An antibody Fv against a NinX family phage protein

The binder covered a stretch of strands and loops on the NinX family protein of Endozoicomonas atrinae, together with the flank of a neighbouring helix. This surface combined exposed hydrophobic side chains with a pair of adjacent acids.

Target sequence: MTPTDINQKIASIVGLNIKTTDTGITFIKTPNKPDRHYNPAQDWADGGPLIDRYSICLIPTVTDEWIAIIGNEHGLSAAFGSHYSPLTAACLAIIQHHELIGHIGMTPAH

Starting Fv: VH: EVQLAESGGGLVQPGGSLRLSCAASGFTLSDYSIHWVRQVTGNGLEWVSTIHYRDITTYSDSVKGRFTVSRENAKNALFLQINGLRAGDTAVYYCARQDYDKYNALSLWGRGTLVTVSS VL: DIQMTQSPSSLSASLGDRVTITCRASQTIILGVNWYQQKPGKAPKLLIYGNVLQAIGVPSRFSGSGSGTDFTLTISSLQPEDFATYYCQQKDLGGYITFGQGTRLEIK

Predicted starting complex, target first:
Amino acid sequence: MTPTDINQKIASIVGLNIKTTDTGITFIKTPNKPDRHYNPAQDWADGGPLIDRYSICLIPTVTDEWIAIIGNEHGLSAAFGSHYSPLTAACLAIIQHHELIGHIGMTPAH
Amino acid sequence: EVQLAESGGGLVQPGGSLRLSCAASGFTLSDYSIHWVRQVTGNGLEWVSTIHYRDITTYSDSVKGRFTVSRENAKNALFLQINGLRAGDTAVYYCARQDYDKYNALSLWGRGTLVTVSS
Amino acid sequence: DIQMTQSPSSLSASLGDRVTITCRASQTIILGVNWYQQKPGKAPKLLIYGNVLQAIGVPSRFSGSGSGTDFTLTISSLQPEDFATYYCQQKDLGGYITFGQGTRLEIK
């Protein structure tokens, strides 16, 4: 999954009106306002609010990987992301969380 | 097509050395953590070593000090130097790519290369 | 080191059976457990990742469950192509990978 794919999936999940250029740059489209760059996978200004919204735990590792965790109230069936970028790891955890929710009728382990 | 291909296996005497190769096609190998995993015929999988982002390396305790993993970006390949070989090192050696969007799962495997240490 | 212990080591089953393979970790697993299928003479194939999620192209009869230290792979209705060896796997925060010892699934 590319950074462009990640940014587009996140924009879709959070309900933003976006356009992506042929070079992979994603913009938020607002009527009568300039387009605004959207890059939650790599820009803290875009990704930080998502970390807050999803209560993401970030863990640095000795292998230069960051682990992002979205836990449930029991710490089980949590969504996970990993990447050398903490913002990308967080975005991957959100995407996995959305996939898990999409399994309607599945009960997370208690 | 995204593929990994191992080579460099063969027959070697105890105490000998081999240099295994893992060539990547269809993706840039340095963007990923790549693992060596071995399997004795009829037995389970055993992790051997990993080269991570920025060439940070990790090794299982059974091979630490004898094996060295490295990456050569110009060839889009990684290498496993295996020294001080023992009968217990006889196995099929796989390289495997870790996918970031799959919880550190090993989603892409080569076909393996056989190392035989004669007794 | 986190040890992964699979149960059973082998089992025989008939076509159409529901098969359950378990994997117990010696410590709580934070990064999820992955499951692989391996047929003779072939490389392992990823089936399940992150405890529960199916890899691309994996039939819906394969499902994963569990959290903490106890994890399960289930085949809901056994097919002829499912006779293989199955492995669980984890990666810890130090970058160490461990596999379960494997479960050989054979035709009864």

All structures and binding outcomes here were computed, not measured. Numbering runs sequentially along each chain, with no antibody scheme. Binder residues are labelled heavy or light, and unlabelled ones are the target's.

At the start, heavy CDR-H2 lay over T63, D64 and Y84. In CDR-H3, heavy Y103 rested on A79, F80 and Q96, while heavy D101 reached M1. Light L31 covered I67, and salt bridges joined heavy R54 to D64 and light K91 to E65.

In the first trial, when heavy T58->S/light K91->D was applied, predicted binding went down sharply. Heavy T58 had only grazed T63, whereas light K91 had paired with E65. The variant could not be placed reliably, but setting an aspartate opposite a glutamate was the likelier problem.

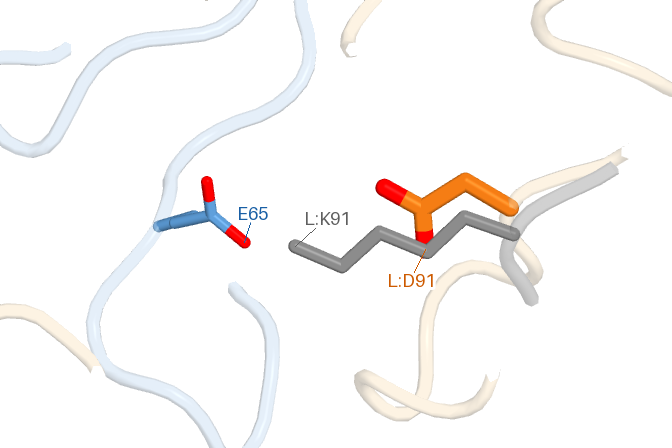
Light K91->D near target E65, with the variant laid onto the earlier pose, the old side chain gray, the new one orange and target residues blue. Each close-up shows one of several predicted models, with close polar atoms joined by dashes; a bond that most other predictions lack is treated as absent in the text.

Heavy D101->I/heavy Y103->D/light L93->F/light G94->A rendered the binder less potent in the prediction. Heavy D103 kept only F80 of the tyrosine's three partners, and heavy I101 met M1 and L92 but lost the backbone hydrogen bond to Q96. Light F93 settled against I67, while light A94 stayed peripheral. New contacts with E65 and H103 elsewhere apparently did not compensate.

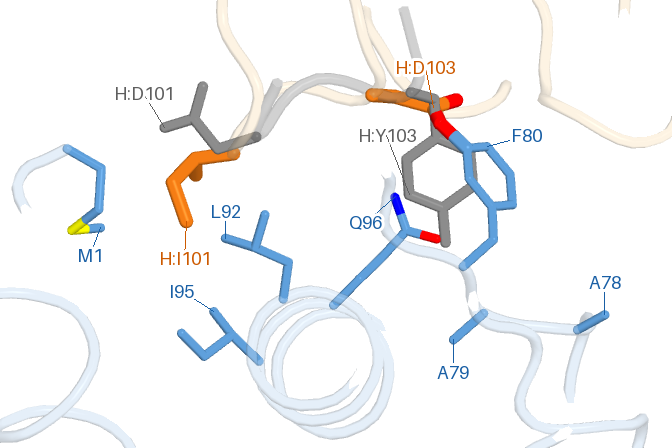
Heavy Y103->D and heavy D101->I with target M1, A79, F80, L92 and Q96.

With heavy Y53->E/heavy Y103->K/light I30->L/light L93->P in place, modelled binding was weaker than for the starting design. The two light residues had been marginal, but heavy Y53 had covered Y84 and heavy Y103 the F80 patch. No dependable pose emerged, so I can only infer that charges suited these aromatic surfaces poorly.

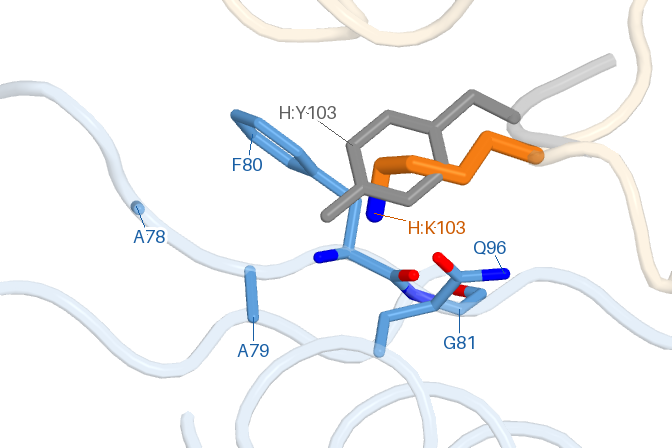
Heavy Y103->K, laid onto the earlier pose, beside target A79, F80 and Q96.

Heavy H52->N/heavy Y103->R/light G32->E/light L53->M was predicted to yield a much looser binder. Heavy H52 had leaned on T63, light G32 had skimmed F80, and light L53 had brushed the helix. The new arrangement was uncertain, though two long charged side chains near F80 plausibly disrupted its packing.

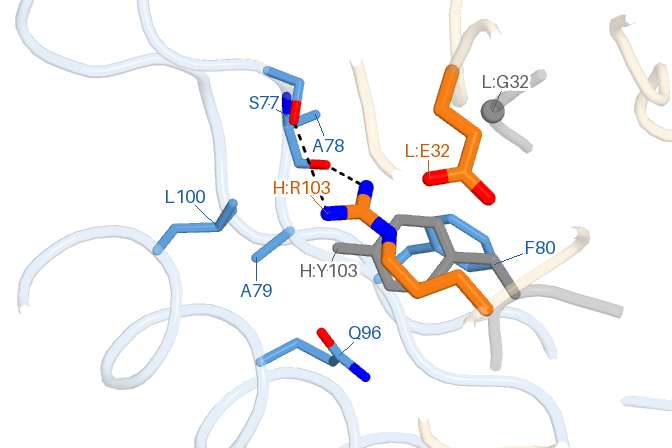
Heavy Y103->R and light G32->E around target A79, F80 and Q96.

What heavy R54->K/light L53->H did, basically, was reduce computed binding. The lysine preserved the salt bridge to D64, and the histidine lay against Q96 and L100, so the local contacts offered little explanation. Heavy D101 did lose its backbone hydrogen bond to Q96, which may have mattered.

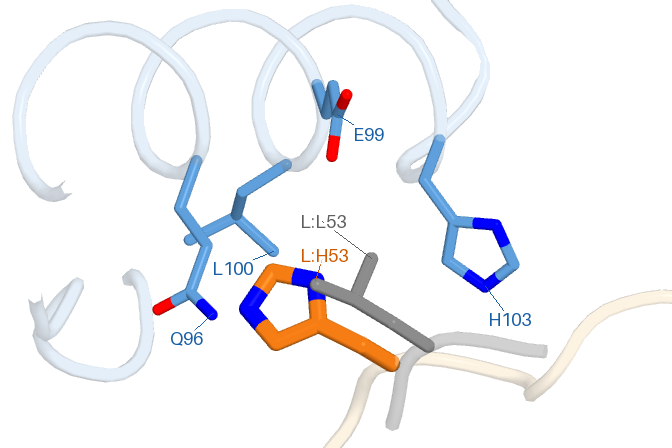
Light L53->H beside target Q96, E99, L100 and H103.

When heavy Y53->I/heavy Y103->K was applied, predicted binding fell. The rings that had covered Y84 and the F80 patch were both gone, and the pose was unresolved. A charge at heavy 103 was again a suspect, although no trial tested it alone.

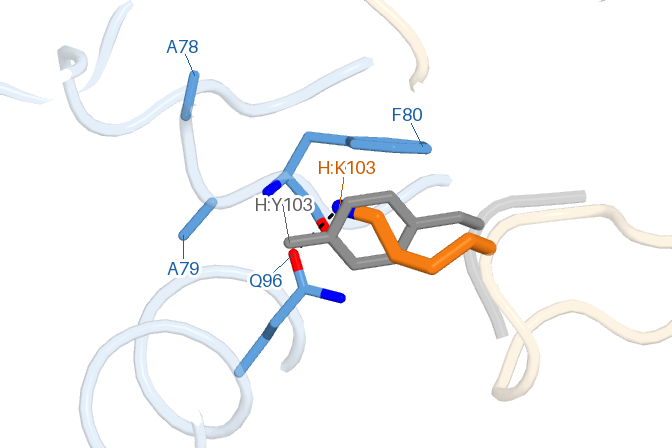
Heavy Y103->K with target A78, A79, F80 and Q96.

Heavy N104->Y/light L31->F/light Y49->Q/light G95->N made for a less potent binder in the model. Heavy N104 had hydrogen-bonded to S82 and light L31 had sat on I67, while the other two were fringe contacts. The larger rings may have crowded the strands, but there was no trustworthy pose to check. The starting design remained the best design so far.

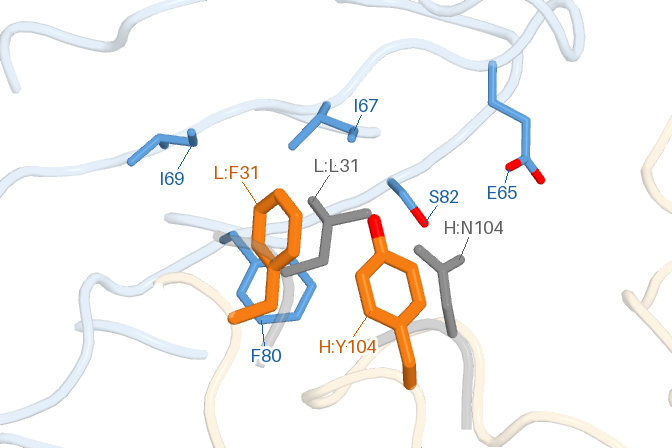
Heavy N104->Y and light L31->F near target I67, F80 and S82.

With heavy H52->N/heavy Y100->N in place, predicted binding was stronger, and both replacements were carried forward. Where the histidine had simply leaned on T63, heavy N52 hydrogen-bonded to its backbone. Heavy N100 gave up the tyrosine's contact with H83, and heavy Y53 gained hydrogen bonds to E65 and the Y84 backbone. This rearrangement apparently outweighed heavy Q98 and light K91 letting go of E65, and light L31 easing off I67.

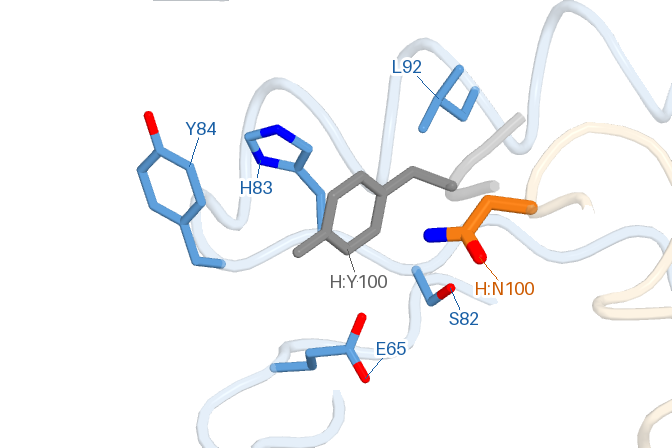
Heavy Y100->N among target E65, S82, H83 and Y84.

Heavy Y103->M/light G50->T, applied to this new design, yielded a looser predicted binder. The tyrosine had bonded to the A78 backbone and touched F80 and Q96; the methionine lay along F80, G81 and S82. Light T50 exchanged the glycine's backbone bond to S77 for contacts with F80 and Q96. Perhaps it displaced CDR-H3, since heavy D101 and heavy N104 lost their hydrogen bonds to Q96 and S82.

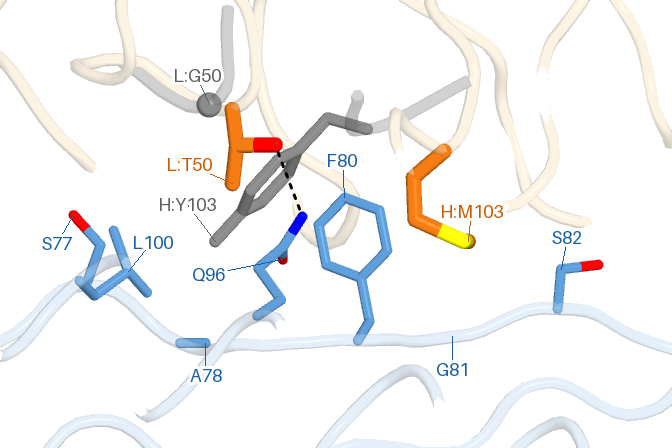
Heavy Y103->M and light G50->T with target S77, F80, S82 and Q96.

What heavy Y103->M/light N51->T did was boost predicted binding, and this became the best design so far. Here the methionine lay on A79, F80 and Q96, and light T51 turned a simple contact with S77 into a hydrogen bond. Heavy N100 also bonded to the S82 backbone, and light L31 reached I69. Since the previous trial shared the methionine, the difference lay in the accompanying light replacement.

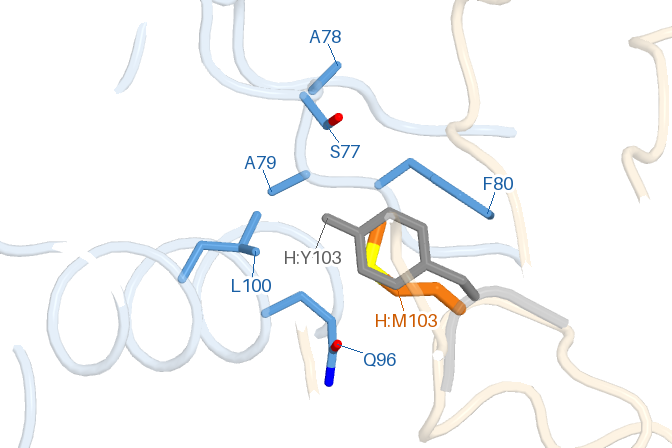
Heavy Y103->M against target A79, F80 and Q96.

When heavy Y53->N/heavy D101->L was applied, computed binding went down. Heavy N53 scarcely reached E65 and Y84, both of which the tyrosine had engaged. Heavy L101 still touched M1 and bonded to Q96 through its backbone, but a leucine side chain could not reproduce the aspartate's hydrogen bond to the M1 backbone. Either change could have been responsible.

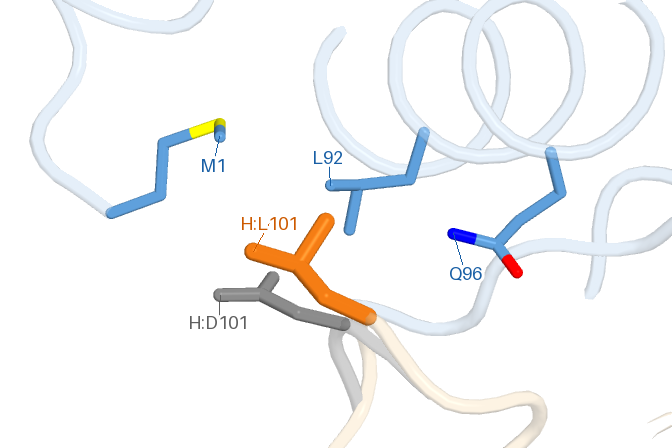
Heavy D101->L beside target M1, L92 and Q96.

Heavy N100->S/light L53->Y was predicted to render the binder far less potent. The serine lost the bond to the S82 backbone, and the tyrosine touched only L100 where leucine had spanned E99, L100 and H103. The pose shifted and heavy D101 came away from M1 and Q96, suggesting that the disturbance spread well beyond the two sites.

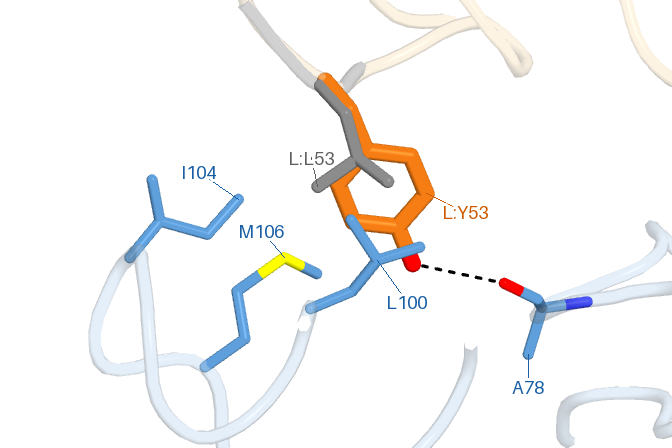
Light L53->Y near target L100, I104 and M106, with the old binder laid onto the new pose.

With light L31->I/light L53->I in place, modelled binding was weaker than for the best design so far. Light I31 kept F80 but lost I67 and I69, and light I53 lost H103. Isoleucine is about as hydrophobic as leucine but branches closer to the backbone, so shape probably made the difference.

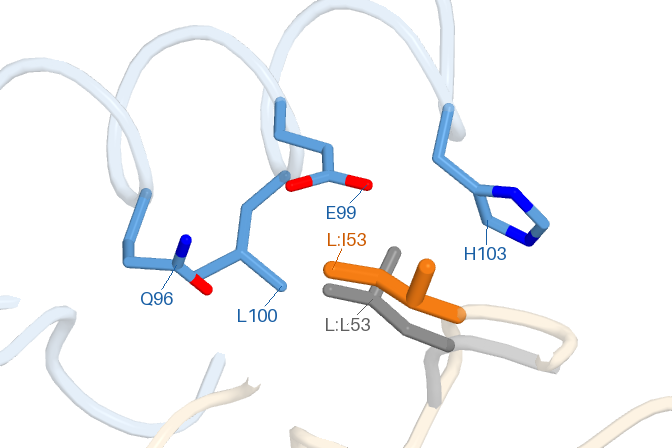
Light L53->I alongside target E99, L100 and H103.

Heavy R54->H/heavy I56->T/heavy N104->E/light L31->W yielded a far looser binder in the prediction. Heavy H54 lost the salt bridge to D64, and heavy T56 kept T63 but not D64. Heavy E104 still bonded to S82 but brought its negative charge close to E65, while light W31 retained only F80. Several of these penalties probably added up.

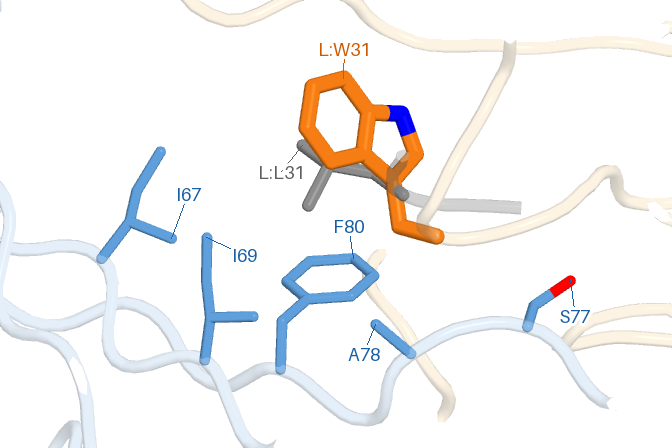
Light L31->W with target I67, I69 and F80.

The net effect of heavy N52->P/heavy D101->T was to reduce predicted binding. Proline, having no hydrogen to donate, lost the bond to the T63 backbone, and threonine lost the one to the M1 backbone. Light K91 regained its salt bridge with E65, but heavy R54 lost its own with D64.

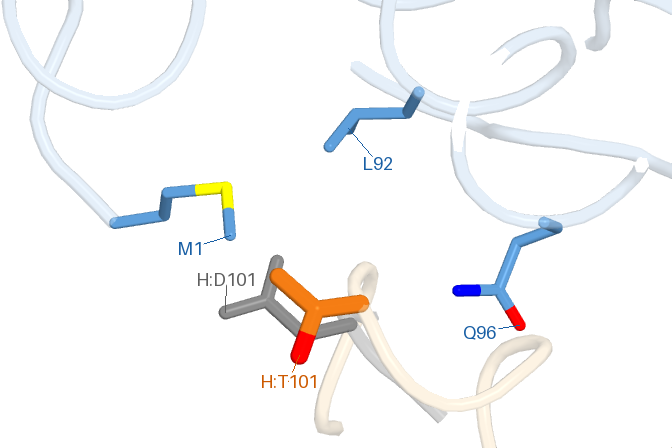
Heavy D101->T beside target M1, L92 and Q96.

When heavy Y53->G/heavy K102->L/heavy A105->S/light G94->S was applied, predicted binding went up, and all four were kept. Heavy G53 gave up the tyrosine's hold on E65 but bonded to Y84 through its own backbone, and heavy N52 now lay against Y84, perhaps using the vacated space. The other three new residues made no lasting target contact, and heavy N104 lost its bond to S82, so the contacts explained the gain only partly.

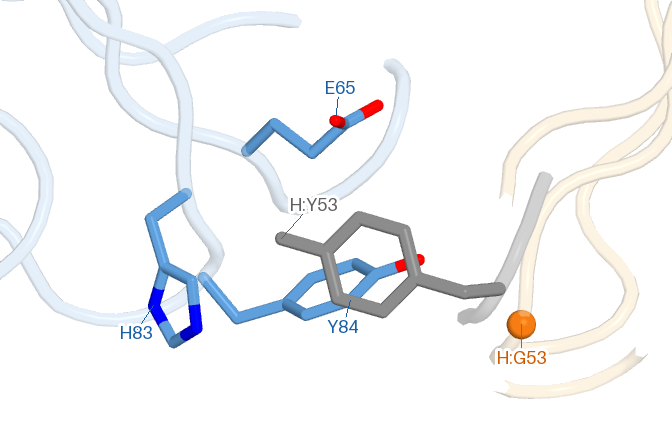
Heavy Y53->G near target E65, H83 and Y84.

That design was the best overall, predicted to bind far better than the start and with a confidently modelled interface. It carried heavy H52->N/Y53->G/Y100->N/K102->L/Y103->M/A105->S and light N51->T/G94->S.

Final Fv: VH: EVQLAESGGGLVQPGGSLRLSCAASGFTLSDYSIHWVRQVTGNGLEWVSTINGRDITTYSDSVKGRFTVSRENAKNALFLQINGLRAGDTAVYYCARQDNDLMNSLSLWGRGTLVTVSS VL: DIQMTQSPSSLSASLGDRVTITCRASQTIILGVNWYQQKPGKAPKLLIYGTVLQAIGVPSRFSGSGSGTDFTLTISSLQPEDFATYYCQQKDLSGYITFGQGTRLEIK

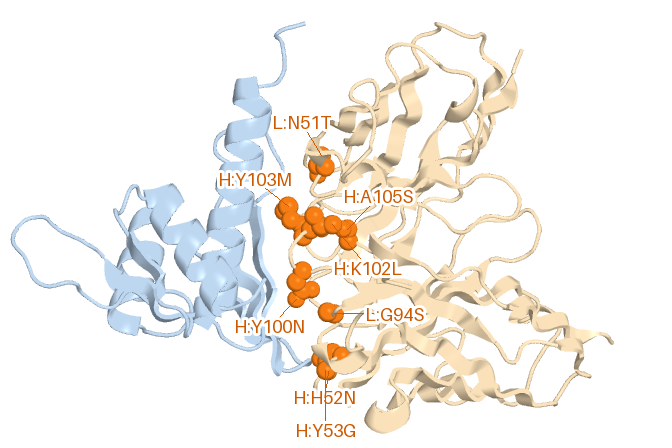
The whole final complex, with the target pale blue, the binder pale orange and side chains that differ from the start as orange spheres.

Because replacements always came in groups, the preferences at single positions remain inferences. The predictions favored uncharged, hydrophobic cover around F80, with methionine or tyrosine at heavy 103 and leucine at light 31 reaching across I67 and I69. Another leucine, at light 53, suited the helix at E99, L100 and H103. Around this core they favored compact hydrogen-bonding residues: heavy N52 for the T63 backbone and E65, heavy N100 for the S82 backbone, heavy D101 for M1 and Q96, and light T51 for S77. Heavy G53 met Y84 without needing a side chain, while heavy R54 paired with D64, flanked by heavy I56. They disfavored designs that put a charge at heavy 103, brought acids near E65 from light 91 or heavy 104, removed the aspartate at heavy 101, or exchanged the leucines at light 31 and light 53 for rings or isoleucines.